Mutations in a minibinder against nuclear transport factor 2

A lone arginine stood out among the aromatic rings, amides and aliphatic side chains of this site on arachnid nuclear transport factor 2. The binder facing it had 63 residues, and each mutation was made on the running best. All structures and binding effects described here were predicted computationally, and none is an experimental finding.

Target sequence: MALNPNYEQIGKHFVQQYYAIMDDNNQRLNVANFYSETNSLMTFEGTQCMGRAKILEKFQSLTFSKIQHVITLIDSQPTFDNGVLVTVLGQLKTDDDPPHTFNQTFVLKSLGDTFFVEHDIFRLALHA

Starting binder: DYYLMSNESQLAFVVRLAEKKEIDPERGYFMLQPILFLALEKGNKKLAKEVRKYLKKFFPELQ

Here is the predicted structure of the unmutated complex.
């Protein structure tokens, strides 16, 4: 059992890289490189996608041409297996639609000197 | 288009930016992480060794 002392730096840079890729129309599908072929689970607005292929298929099914994320808050915690739990609060805007608040949570699973996204939970925030 | 490049070409791209000092060292370090992950997942030992070499060369303090 090990706690990664760089959990905050890892979480911050992961979030910056992840959404930079997602927001680039030419690079968006490269975000799949963060997910394992078999060991990643994404829950996207309640729908579960297991593995890189299904996760990529979900991203390809989204009907927007442009997306932009504005990150409000990033919170990171070390996991007991040298990984990082990351939660994100922000707003996203697709095409010419109004912006929507979202929350996204990642678990970055350590492989020692690298990591992959083991868990990913995405939700648009409910309107109050 | 970067995501259409092979993992080897992606590595070469990041290394070139690091050699030219056109990328922030921490950003370069984190750009190499998914390449290393994919190399390990695919059993591409040659690519994994190359990525680790450049991590030590350009980003020794982030090990």
């Amino acid at each position: 059992m090990a706690l990664n002392p760089n959990y905050e730096q890892i979480g911050k840079h992961f979030v910056q890289q992840y959404y930079a890729i997602m927001d680039d129309n030419n690079q968006r599908l490269n975000v799949a490189n963060f997910y394992s072929e078999t060991n990643s689970l994404m829950t996207f607005e309640g729908t579960q996608c297991m593995g890189r292929a299904k996760i990529l298929e979900k991203f390809q099914s989204l009907t927007f041409s442009k997306i932009q994320h504005v990150i409000t808050l990033i919170d990171s915690q070390p996991t007991f297996d040298n990984g990082v739990l990351v939660t994100v609060l922000g707003q996203l805007k697709t095409d010419d639609d109004p912006p929507h608040t979202f929350n996204q949570t990642f678990v970055l699973k350590s492989l020692g000197d690298t990591f992959f996204v083991e868990h990913d939970i995405f939700r648009l925030a409910l309107h109050a | 288009d970067y995501y259409l490049m092979s993992n080897e070409s992606q590595l070469a791209f990041v290394v070139r930016l690091a050699e030219k000092k056109e990328i922030d060292p921490e950003r370069g370090y984190f750009m190499l992480q998914p390449i290393l992950f994919l190399a390990l997942e695919k059993g591409n030992k040659k690519l994994a060794k190359e990525v680790r070499k450049y991590l030590k060369k350009f980003f020794p303090e982030l090990q």

The starting binder met the target mainly through helix 2. Its Phe30 lay against target Gln9, Ile10 and His13, and its Phe37 against target Tyr35, Ser36, Leu111 and Phe116. Both chains had an Arg52: the target's formed a salt bridge with binder Glu41, and the binder's formed one with target Asp113.

1. Carrying methionine 31 to leucine, the binder was predicted to hold the target about as firmly as before. This helix 2 methionine had only grazed target Gln17, and leucine did the same. One nonpolar side chain apparently served as well as the other at so marginal a contact, and the starting design remained the running best.

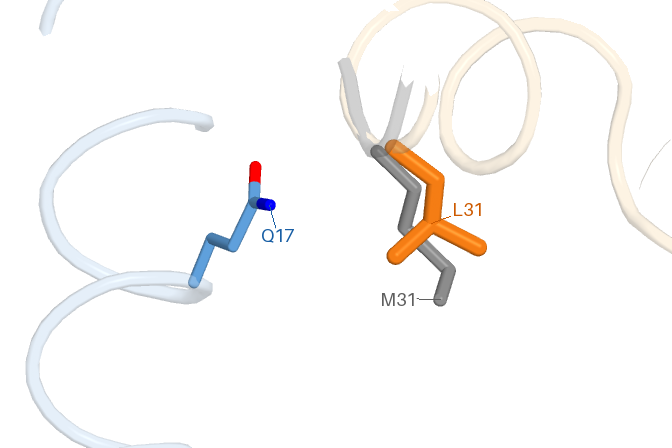
Methionine 31 to leucine beside target Gln17, with the old side chain gray, the new one orange and target residues blue. In every panel, a dashed line is a polar contact in that particular model; the text follows the consensus of the predictions, so the two can differ.

2. As for tyrosine 2 to serine, the mutant was predicted to bind more loosely and was dropped. The tyrosine, in the binder's N-terminal loop, had brushed target Gln27, whereas serine made no lasting contact. Binder Glu26 and Phe30 also lost their hold on target Gln9, so the ring may have helped indirectly, by positioning the binder.

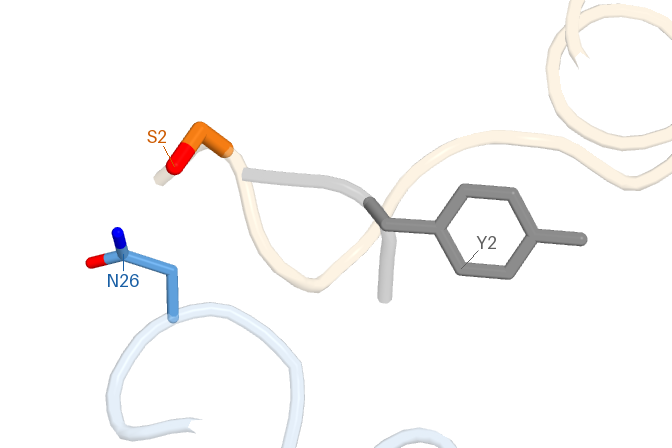
Tyrosine 2 to serine near target Asn26, with the old binder superposed on the new pose.

3. Predicted binding after phenylalanine 37 to glutamate deteriorated sharply. The helix 2 ring had rested against target Tyr35, Ser36, Leu111 and Phe116, and with glutamate the binder could not be placed reliably. A carboxylate would presumably pay heavily for shedding water against this largely nonpolar patch. Phenylalanine stayed.

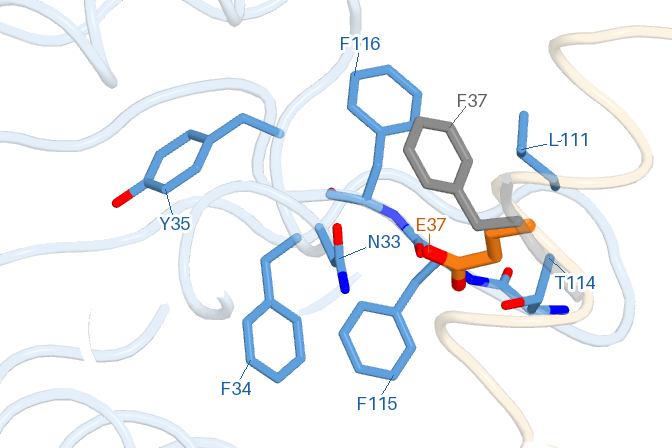
Phenylalanine 37 to glutamate, overlaid on the earlier pose, among target residues including Phe34, Tyr35, Leu111 and Phe116.

4. In the phenylalanine 30 to tyrosine mutant, modelled binding was greatly diminished. Both rings reached from helix 2 to target Gln9, Ile10 and His13, so the contacts did not explain the loss. The added hydroxyl may have been difficult to accommodate or to keep hydrated. The mutation was discarded.

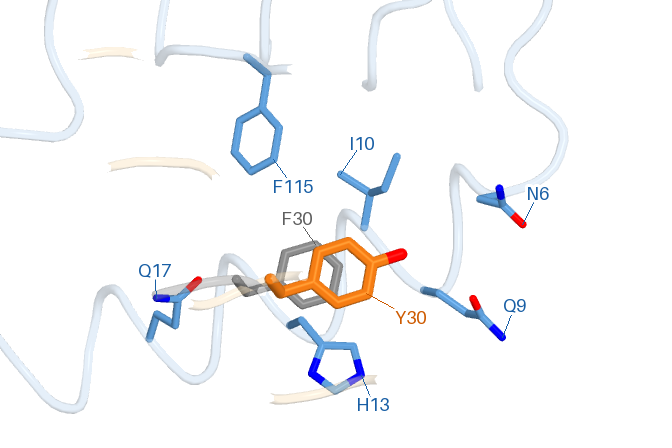
Phenylalanine 30 to tyrosine, with nearby target residues including Gln9, Ile10 and His13.

5. Glutamine 10 to tyrosine gave what was expected to be a much poorer binder than the running best. The helix 1 glutamine had no stable partner, and tyrosine only skimmed target Gln27. Binder Phe30 traded target Gln9 for Phe115, binder Met31 settled against target Gln17, and binder Tyr3 stopped packing against target Gln27. The bulky ring perhaps disturbed the fit, though these exchanges hardly accounted for so large a loss. Glutamine was retained.

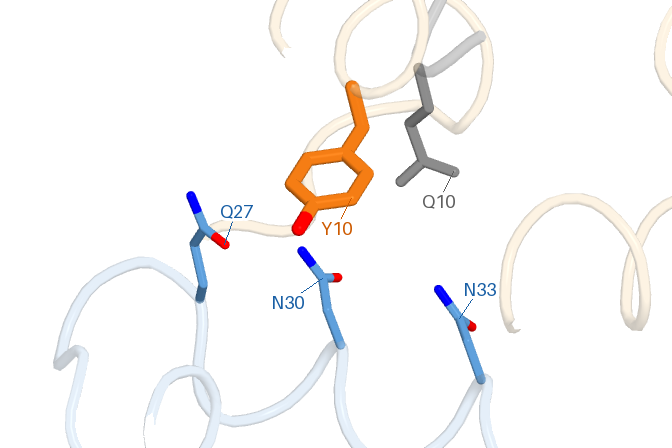
Glutamine 10 to tyrosine, with target Gln27, Asn30 and Asn33.

6. Introducing phenylalanine 37 to glycine greatly lowered the predicted affinity. No side chain remained to cover the patch around target Leu111 and Phe116, and no dependable bound arrangement emerged. Together with the glutamate mutant, this suggested that losing the large hydrophobic ring was damaging even without an added charge. The running best was unchanged.

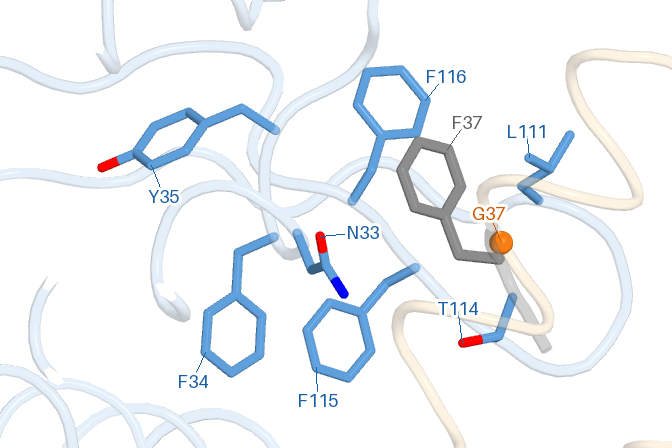
Phenylalanine 37 to glycine, facing target residues including Tyr35, Leu111 and Phe116.

7. With methionine 31 to glutamine, the binder was predicted to attach less firmly, and methionine was kept. Glutamine made fuller contact with target Gln17 than methionine had, but binder Phe30 came away from target Gln9. Since leucine had been tolerated, the position seemed to prefer a nonpolar side chain, even over one that touched the target more.

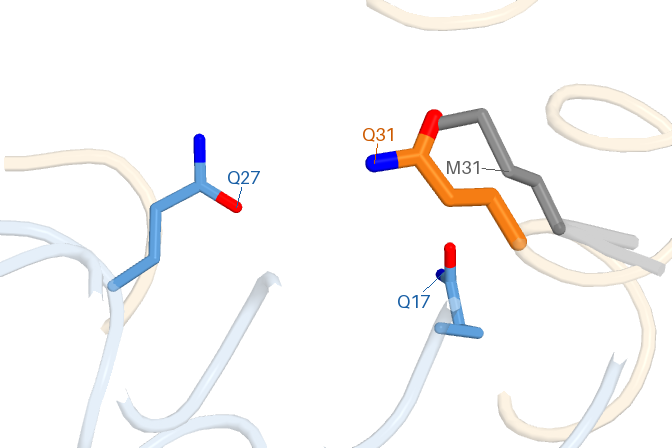
Methionine 31 to glutamine, with target Gln17 and Gln27.

8. In the case of tyrosine 2 to aspartate, computed binding was looser. The light touch on target Gln27 disappeared, and neighbouring binder Tyr3 no longer rested against target Gln27 or Asn30. Binder Phe30 also exchanged target Gln9 for Phe115. As with serine, removing the ring appeared to affect how the rest of the binder sat, and the mutant was set aside.

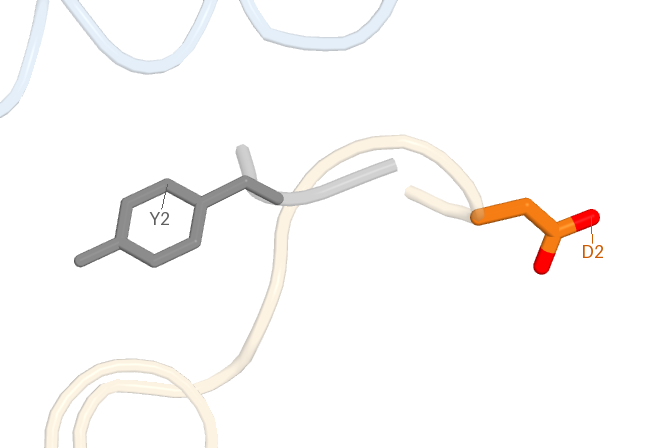
Tyrosine 2 to aspartate, with the old binder superposed on the new pose and no target residue near enough to draw.

9. Modelled binding after leucine 38 to threonine improved, and this mutant became the running best. The helix 2 leucine had leaned on target Asn33, whereas threonine hydrogen-bonded to target Arg52, and the whole binder shifted. Binder Arg27 gained hydrogen bonds to target Gln17 and Gln27, binder Tyr3 moved its packing from target Gln27 to Leu56, and binder Glu26 and Phe30 lost contacts with target Gln9. A smaller, polar residue probably suited these polar neighbours, although its local effect could not be separated from the shift.

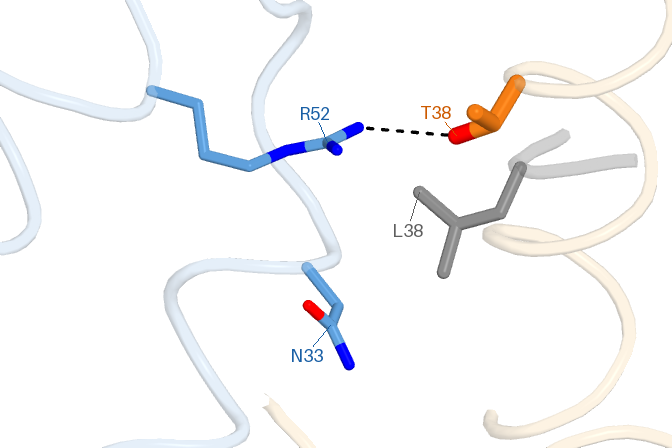
Leucine 38 to threonine, with target Asn33 and Arg52.

10. The arginine 52 to asparagine mutant showed severely diminished predicted binding. From helix 3, the binder's arginine had lain against target Asp113 and formed a salt bridge with it. Asparagine, shorter and neutral, yielded no convincing complex, which suggested a need for the charge, the reach or both. Arginine stayed.

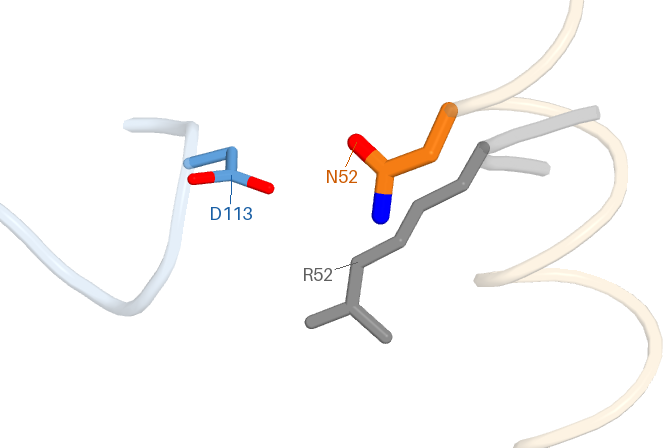
Binder arginine 52 to asparagine, opposite target Asp113.

11. Proline 34 to glycine made a binder predicted to be better than the running best, and it was carried forward. Proline had pressed against target Asn33 and Phe34, which glycine scarcely reached. Binder Leu4 now met target Leu29 and Leu56, and binder Asn7 hydrogen-bonded to target Asn33, while binder Tyr2 and Tyr3 let go of target Asn30. Glycine seldom stabilizes a helix, but removing the rigid proline ring may have allowed helix 2 to settle more comfortably.

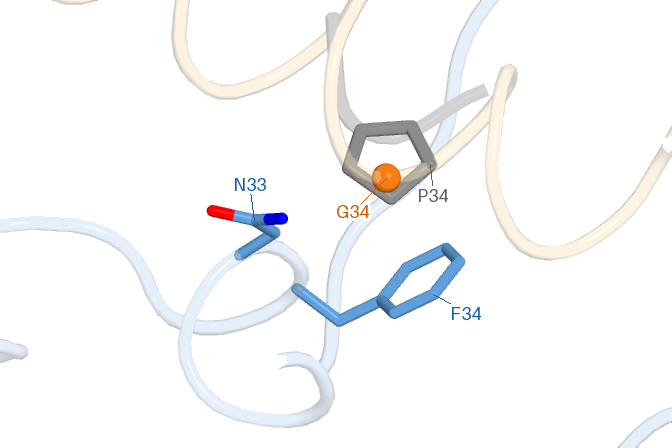
Proline 34 to glycine, with target Asn33 and Phe34.

12. Introducing phenylalanine 30 to threonine lowered the computed affinity steeply. By now the ring had left its original neighbours for a mostly hydrophobic pocket of target Phe14, Gln17, Tyr18, Ile21 and Phe34. Threonine was probably too small and polar to fill it, and the mutant had no well-defined position on the target. Phenylalanine was kept.

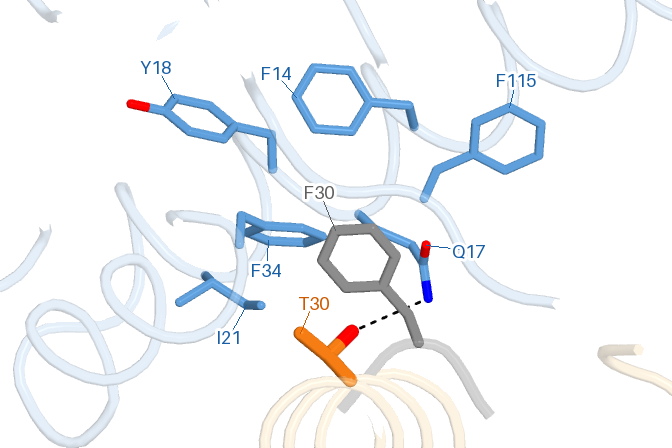
Phenylalanine 30 to threonine, among target Phe14, Gln17, Tyr18, Ile21, Phe34 and Phe115.

13. Carrying arginine 27 to valine, the binder was expected to hold on less firmly. This helix 2 arginine had stretched across target Ile21 and made a salt bridge with target Asp24. Valine offered only a backbone hydrogen bond to target Gln17, and binder Leu4 lost target Leu29 and Leu56. A short, uncharged side chain apparently could not replace arginine, and it was not adopted.

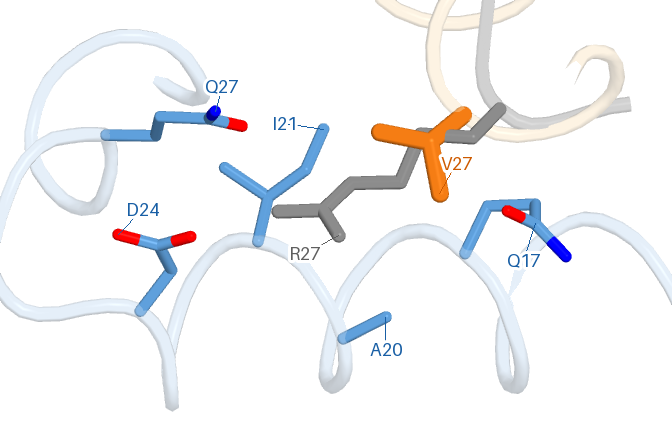
Arginine 27 to valine, with target Gln17, Ala20, Ile21, Asp24 and Gln27.

14. As for threonine 38 to serine, the mutant was predicted to bind much like the running best, which therefore stood. Threonine was by then hydrogen-bonded to the backbone of target Asn33, while serine simply nestled against that residue. The advantage over leucine thus seemed to lie in small size or polarity more than in any particular hydrogen bond.

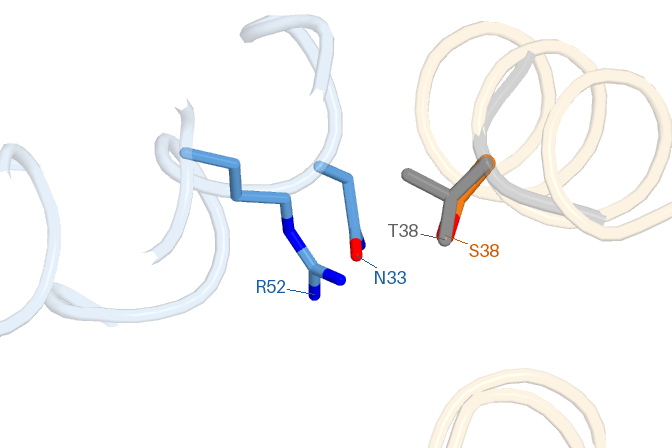
Threonine 38 to serine, with target Asn33 and Arg52.

15. Predicted binding after glutamine 33 to leucine improved, giving a new running best. Glutamine, on helix 2, had been touching only target Phe34. Leucine kept that contact, reached target Thr114 and Phe115, and hydrogen-bonded through its backbone to that threonine. Elsewhere, binder Tyr2 met target Asn30, and binder Tyr3 and Arg27 hydrogen-bonded to target Gln60 and Gln17 respectively, while binder Leu4 and Asn7 gave up their recently gained contacts. A hydrophobic side chain plausibly matched the target's phenylalanines better than an amide did.

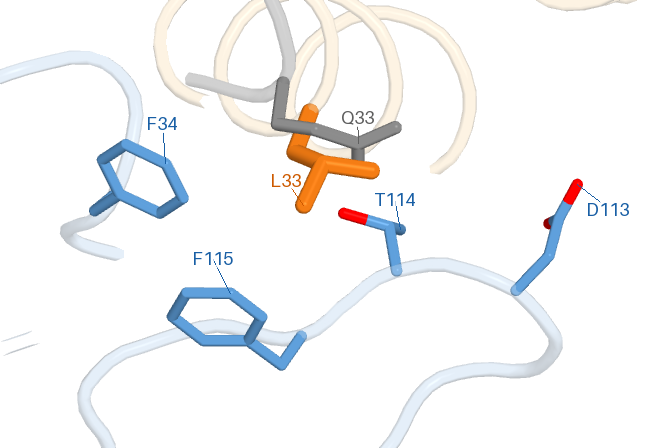
Glutamine 33 to leucine, with target Phe34, Asp113, Thr114 and Phe115.

16. In the arginine 27 to asparagine mutant, modelled binding was greatly diminished, and arginine was retained. It had hydrogen-bonded to target Gln17 and Gln27 while lying along target Gln17 and Ile21. Asparagine, like valine, managed only a backbone hydrogen bond to target Gln17. Polarity alone seemed no substitute for a long side chain with a charged tip.

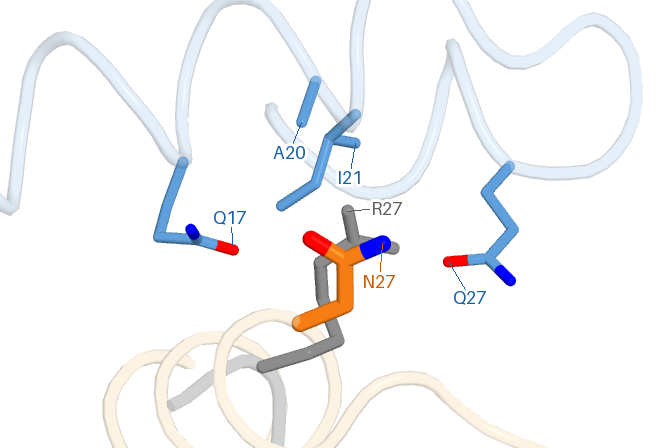
Arginine 27 to asparagine, with target Gln17, Ala20, Ile21 and Gln27.

The best design overall combined leucine 38 to threonine, proline 34 to glycine and glutamine 33 to leucine, and was predicted to bind far better than the starting design.

Final binder: DYYLMSNESQLAFVVRLAEKKEIDPERGYFMLLGILFTALEKGNKKLAKEVRKYLKKFFPELQ

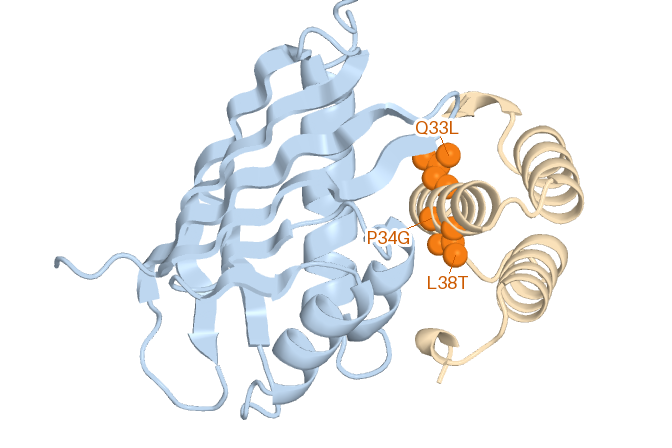
The final complex, with the target pale blue, the binder pale orange and side chains that differ from the start as orange spheres.

Against this target, the predictions favored a hydrophobic face on binder helix 2. Binder Phe30 lay among target Phe14, Ile21 and Phe34, binder Leu33 against target Phe34 and Phe115, and binder Phe37 against target Phe34, Leu111 and Phe116. Beside these large side chains, small ones did best: glycine at binder position 34, and threonine or serine at 38.

Around that core, the predictions favored long, positively charged side chains, with binder Arg27 reaching target Gln17 and Gln27 and binder Arg52 paired with target Asp113. Binder Glu41 bridged to target Arg52 in both the starting and final designs, although no mutant tested it. The changes predicted to be most costly, and so best avoided, were small or charged replacements for the phenylalanines, asparagine for either arginine and, at least in the starting pose, tyrosine at binder position 10 or 30. Replacing binder Tyr2 with a small polar residue or binder Met31 with glutamine also weakened predicted binding, even though both had made only glancing contact with the target.